# Nanobody replacements against a bacterial polymerase beta nucleotidyltransferase domain-containing protein

The target sequence: MLKTELCRDDDLIIETLRGALPDLAAIYRFGSTATGQAGKDSDVDIAVLPAAPLDPTFRWTLQERLAVALHRSVDLVDLLQASTVMRMQVLESAILLFDGGPAARLRFETAACSGYARLNEERRAILDQVRREGTVYGR

The starting nanobody, numbered sequentially: QVQLQESGGGLVQAGGSLRLSCAASGSLSSIYVMGWYRQAPGKQREFVAISVGGLTSYAGSVKGRFTISRDNAKNTVYLQMNSLEPEDTAVYYCNVLRYRGDYWGQGTQVTVSA

In silico complex, binder last:
């Protein structure tokens, strides 16, 4: 029973989300509970890759159902609607709990990494222009 | 599209027991998330118990007194309520979470007299 409490939490997450969202491509746990830095009161950070974007009200409902089932605060992220930065934050620390659509998952992860690299190139170009223009005006 | 029918409510004296039932019908291929909530007059609806994939979880106020169980063949969830207290007086609602839907029954009244 000692290890079953942690397995039970992940099982509750998987069963709840699969029951409510039957065509999930992936479920991830991320953040401090995935990196081993969580305290007892830390939020449980969960991300899903669904077949279609979640209605915001339904996403909140799932988040609350998970919270009551786990007896902990839960943050549920819909990766189809997450920002480029948020997608990479999830993938950086993620533990894959469920792989329901490996092809769709791989396409998503590849696209998220490519989008993040492009955002960083855009930021760099903007910062370089500010530096040049500030230097040129010599103030 | 999901129809929920609660039964088993009624009037009982403190210390007594009741068993609530909720049958889900309609075009469901599977139901994994079924549960019970309750609402006392003038209060917000609160979580009581949930059954998902053979796993269960309870509100702290009912843990040890209430037991959720289910019959997957009948898509029915039960709530066995023991050692009832006046504070358990409420309308009890069955809930199903499935296919991007949040479905609720009409509720069944439970009244616990001192």
């Amino acid at each position: 029973m000692l290890k079953t409490e942690l397995c039970r939490d992940d099982d509750l997450i998987i069963e709840t989300l699969r029951g409510a969202l039957p065509d999930l491509a992936a479920i991830y746990r991320f953040g401090s509970t995935a990196t081993g830095q969580a305290g007892k009161d830390s939020d449980v950070d969960i991300a899903v890759l669904p077949a279609a974007p979640l209605d915001p009200t339904f996403r909140w409902t799932l988040q609350e159902r998970l919270a009551v089932a786990l007896h902990r605060s839960v943050d549920l992220v819909d990766l189809l609607q997450a920002s480029t930065v948020m997608r990479m934050q999830v993938l950086e620390s993620a533990i894959l709990l469920f792989d329901g659509g490996p092809a769709a998952r791989l396409r998503f992860e590849t696209a998220a990494c490519s989008g993040y690299a492009r955002l960083n190139e855009e930021r760099r170009a903007i910062l370089d222009q500010v530096r040049r223009e500030g230097t040129v005006y010599g103030r | 599209q999901v129809q929920l029918q609660e039964s088993g409510g009624g009037l009982v004296q403190a210390g007594g027991s009741l068993r609530l039932s909720c049958a889900a019908s309609g075009s469901l291929s599977s139901i994994y998330v079924m549960g019970w909530y309750r609402q006392a007059p003038g209060k917000q609806r609160e979580f009581v118990a949930i059954s998902v994939g053979g796993l269960t979880s309870y509100a702290g106020s009912v843990k040890g007194r209430f037991t959720i169980s289910r019959d997957n063949a009948k898509n029915t969830v039960y709530l066995q309520m023991n050692s009832l207290e006046p504070e358990d007086t409420a309308v009890y609602y069955c809930n199903v979470l499935r296919y991007r839907g949040d479905y609720w029954g009409q509720g069944t009244q439970v009244t616990v007299s001192a």

Every structure and binding outcome I describe is computed, not measured.

## CDR1 and CDR3

The way I see it, Y32S in the binder's CDR1 is a gain for predicted binding. Neither tyrosine nor serine holds a steady contact here, but neighboring I31 now rests against the target's G19. Perhaps the smaller side chain lets the loop settle closer. This mutant becomes the parent sequence.

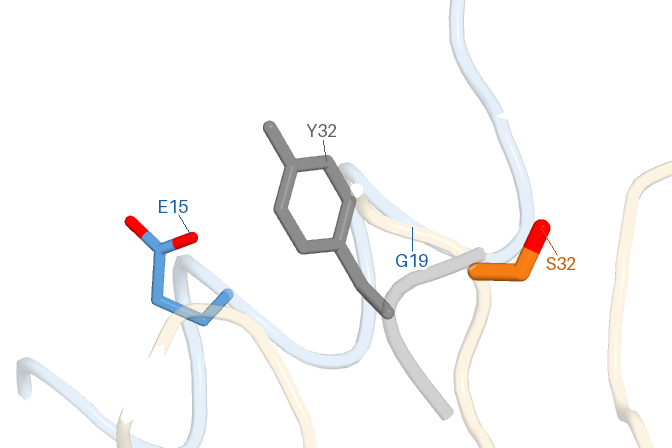
Y32S near the target's E15 and G19, with the old side chain gray, the new one orange and target residues blue. The close-ups each come from a single predicted structure, whose polar contacts are dashed; the text counts only contacts that most of the models share.

If I had to sum up the prediction for R98Y, in CDR3, it'd be much better. Both side chains only graze the target's G19 and A20, while I31 and L97 lose contact with the target's G19 and F58, respectively. The contacts don't explain the gain, but it carries forward.

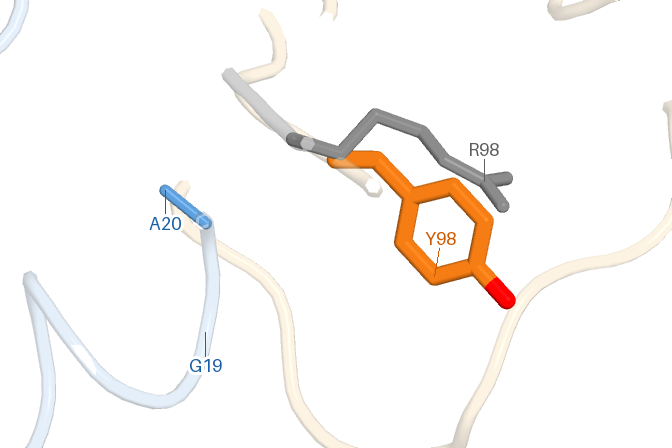
R98Y beside the target's G19 and A20.

After L97Y, the predicted affinity is far lower. The binder's leucine lies against the target's A20 and R65; with tyrosine, no reliable complex emerges. I suspect the rigid ring is too bulky, and leucine stays.

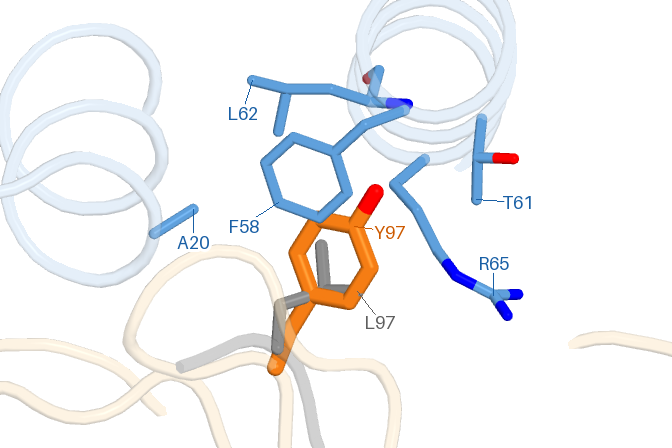
L97Y with the target's A20, F58, T61, L62 and R65.

## CDR2 and the CDR3 tip

Introduced into the parent sequence, G53L produces a large loss in predicted binding. Leucine presses on the target's E15, which glycine only brushes, and the binder's W104 reaches the target's R65, but V52 loses the target's T16. This part of CDR2 may need glycine's small size or backbone freedom, so added contact doesn't pay.

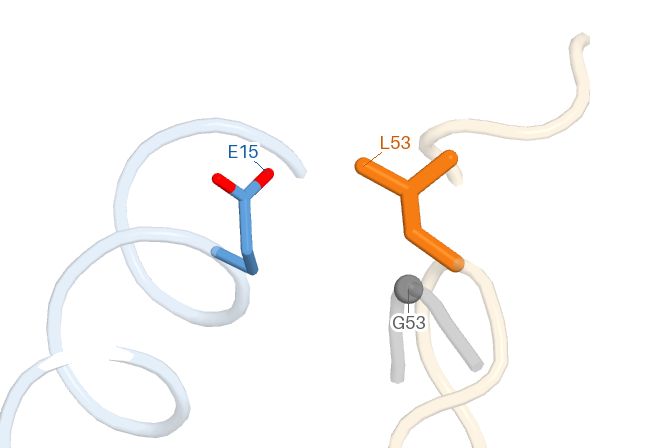
G53L beside the target's E15.

The L55V mutant shows reduced binding in the model. Leucine spans the target's D11 and L12, whereas valine reaches only L12, and the backbone hydrogen bond from the binder's T56 to the target's R8 disappears. Valine seems too short for this stretch of helix.

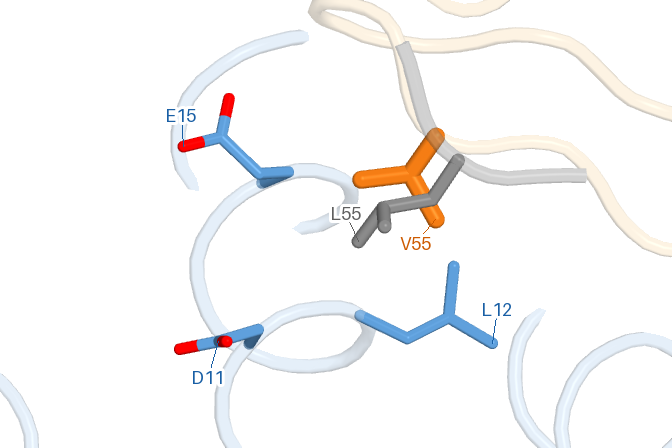
L55V with the target's D11, L12 and E15.

As I see it, Y99F in CDR3 is a non-event for predicted binding. Both residues lean on the target's P22 and make a backbone-to-backbone hydrogen bond with its A20, so the hydroxyl looks dispensable. Elsewhere, the binder's I31 gains the target's R18 and G19, while V52 loses the target's T16. The parent sequence keeps tyrosine.

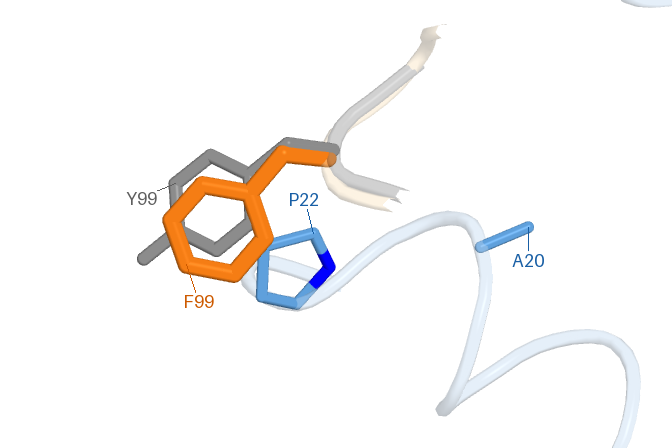
Y99F with the target's A20 and P22.

In a word, the prediction for Y58Q, back in CDR2, is neutral. This position hydrogen-bonds to the target's H71 through its own backbone, which glutamine does equally well. The replacement isn't kept.

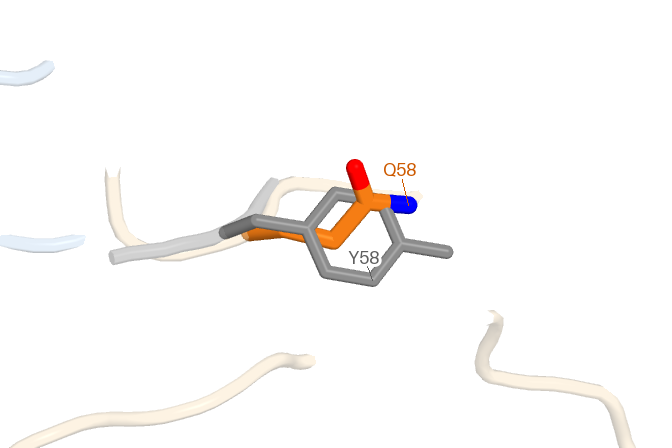
Y58Q, with no target residue close enough to draw.

## Around the target's T16 and A20

After V33Y, in CDR1, the predicted affinity is higher. Valine touches the target's T16 and G19; tyrosine keeps T16 and trades G19 for R65. The ring bridges two target helices, and aromatic rings pair well with arginine, which may explain the gain. Y33 joins S32 and Y98 in the parent sequence.

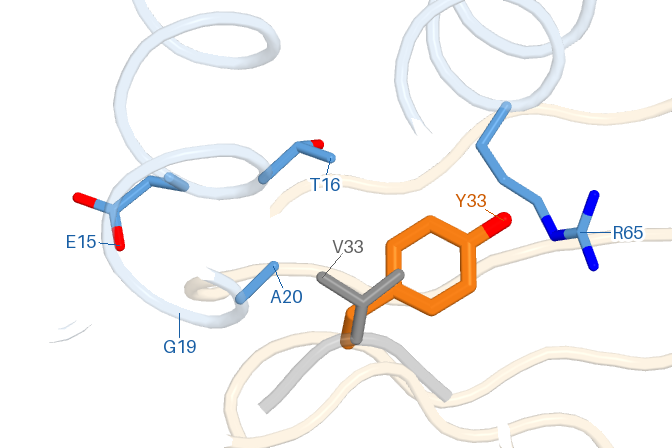
V33Y with the target's E15, T16, G19, A20 and R65.

Placed in that parent sequence, R100Y produces no net change in predicted binding. The CDR3 arginine forms a salt bridge with the target's D23 and hydrogen bonds to the backbone of its A52 and P53. Tyrosine gives those up for packing against the target's P22 and F58, keeping the L21 contact and the A20 backbone bond. Nonpolar contact apparently offsets the polar losses, and arginine stays.

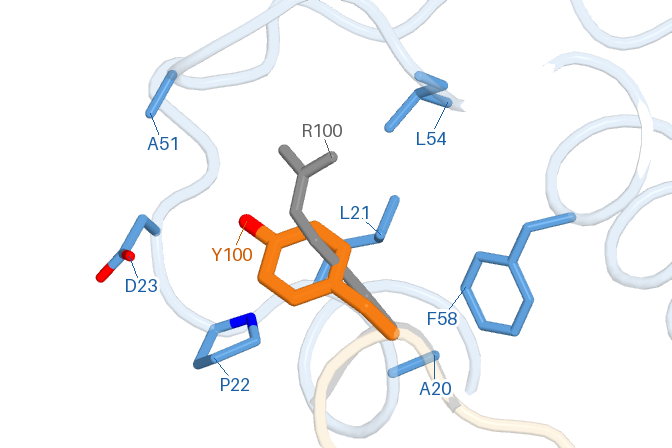
R100Y with the target's A20, L21, P22, D23, A51, L54 and F58.

## The CDR2 strands

The S57G mutant shows weaker predicted binding. Serine nestles against the target's A69, hydrogen-bonding to that residue's backbone and to the target's H71. Glycine holds no lasting contact, and the binder's I50 and Y58 also let go of A69 and H71, respectively. That small hydroxyl seems to anchor its neighbors.

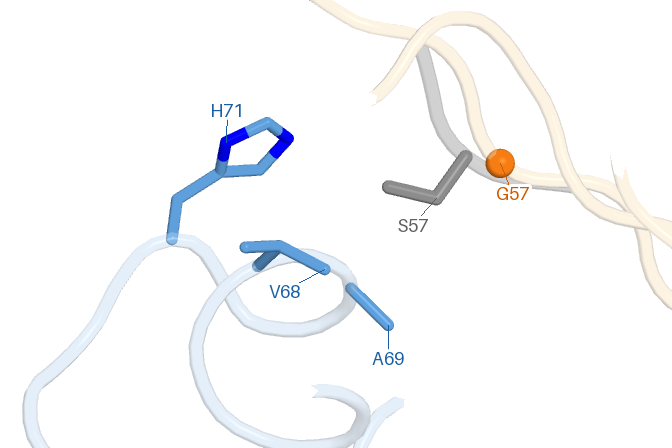
S57G with the target's V68, A69 and H71.

To my eye, V52L is a large loss for predicted binding. Valine sits against the target's E15 and T16, while leucine shifts to L12 and T16. The binder's S57 loses its hold on the target's A69, and Y58 its bond to the target's H71. One extra carbon may be enough to push CDR2 out of place.

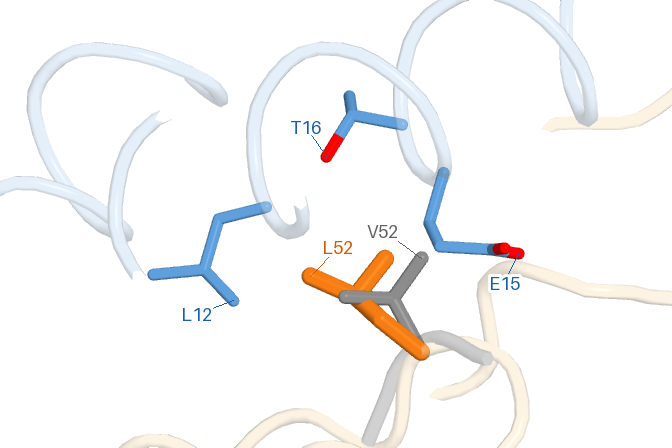
V52L with the target's L12, E15 and T16.

## CDR3 and the helix bearing R65

My one word for the predicted effect of L97M is worse. In this parent sequence, leucine contacts the target's F58 and R65, and methionine adds A20 and L62. Touching more residues doesn't help. With tyrosine also losing here, I infer that the site prefers leucine's compact, branched shape.

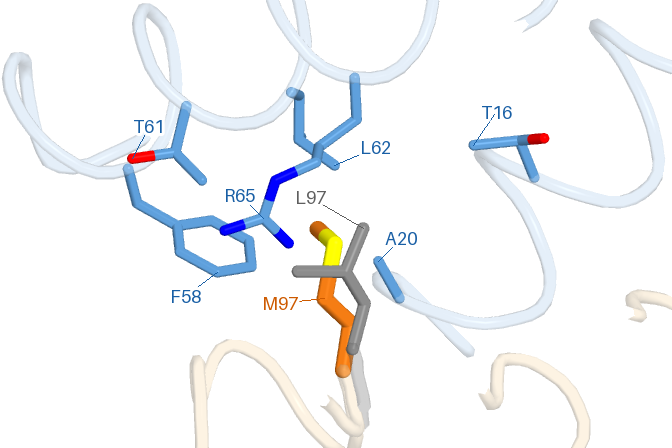
L97M with the target's T16, A20, F58, T61, L62 and R65.

After G101L, the computed affinity is lower. Leucine, like glycine, only skims the target's F58. The binder's L97 picks up the target's A20, but R100 loses its hydrogen bond to the target's P53 backbone. Glycine may allow the bend that positions R100.

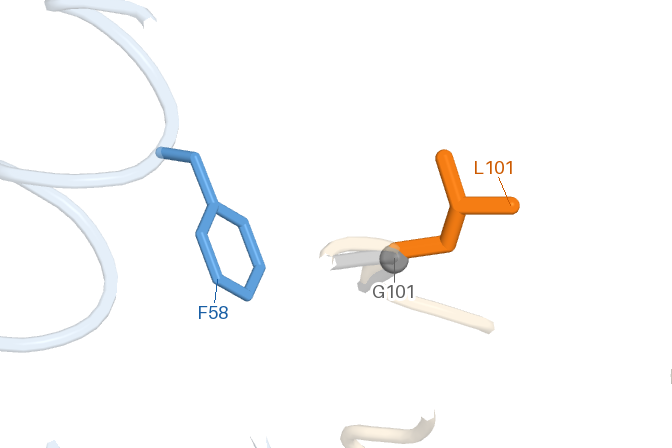
G101L beside the target's F58.

Introduced into the parent sequence, Y98F leaves predicted binding about the same. Either ring makes only glancing contact with the target's G19 and A20. The earlier gain at this position therefore probably comes from an aromatic ring or from removing arginine, rather than from the hydroxyl. Tyrosine stays.

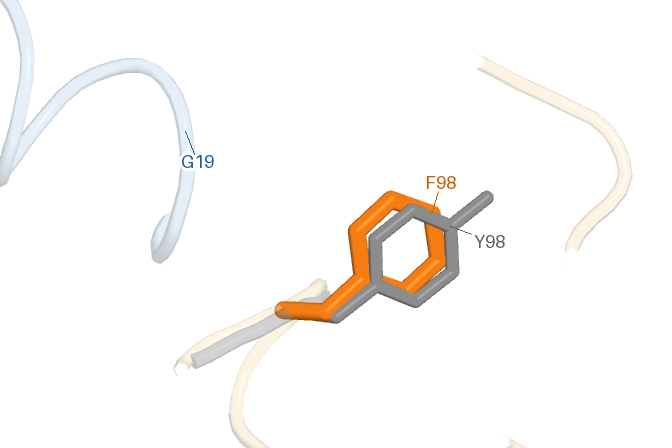
Y98F beside the target's G19.

The D102L mutant shows greatly reduced predicted binding. Aspartate rests on the target's T61 and forms a salt bridge with its R65; with leucine, the model finds no convincing way to dock. Leaving R65 without its charged partner is a likely cause.

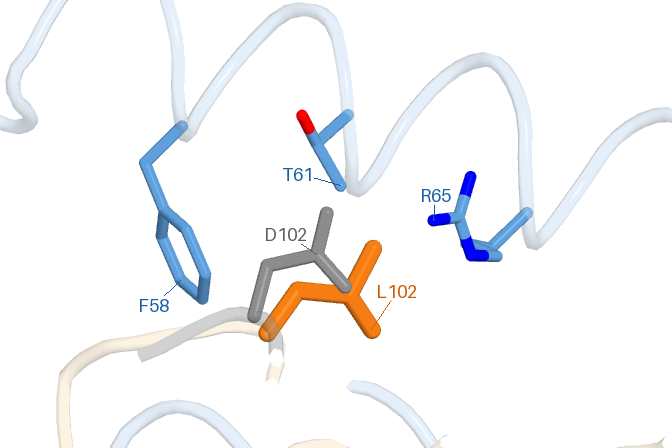
The D102L mutant laid onto the parent sequence's pose, with the target's F58, T61 and R65.

## The whole interface

The best design is Y32S+V33Y+R98Y, predicted to bind far better than the start, with a confidently modelled interface.

Its sequence: QVQLQESGGGLVQAGGSLRLSCAASGSLSSISYMGWYRQAPGKQREFVAISVGGLTSYAGSVKGRFTISRDNAKNTVYLQMNSLEPEDTAVYYCNVLYYRGDYWGQGTQVTVSA

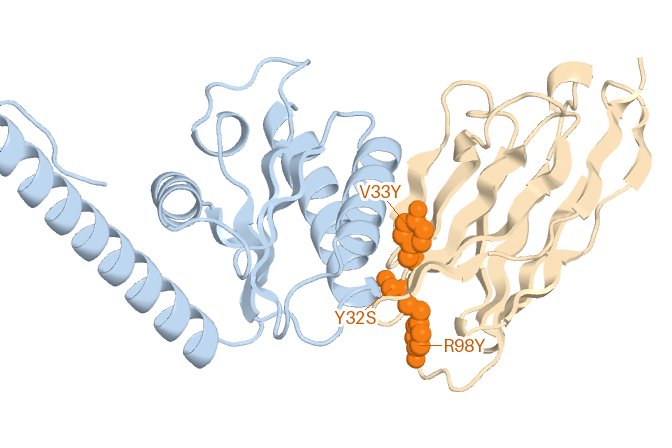
The final complex, with the target pale blue, the binder pale orange and side chains that differ from the start as orange spheres.

So what does this target want? The predictions favor surrounding its R65 with the binder's acidic D102, branched L97 and aromatic Y33, supported by packing from Y37 and a hydrogen bond from N95.

In CDR2, they favor a close fit: compact V52 against the target's E15 and T16, glycine at 53, leucine at 55 to reach the target's D11 and L12, and the S57 hydroxyl for its A69 and H71. In CDR1, they favor serine at 32, which in the final model hydrogen-bonds to the target's E15 backbone.

Position 98 does better with either aromatic tested than with arginine, despite little contact. Binder positions 58, 99 and 100 bond through their backbones, and each tolerates the replacement tried.

The predictions argue against leucine in place of V52 or the glycines at 53 and 101, longer side chains at 97, shortening L55, and stripping the polar groups from S57 or D102.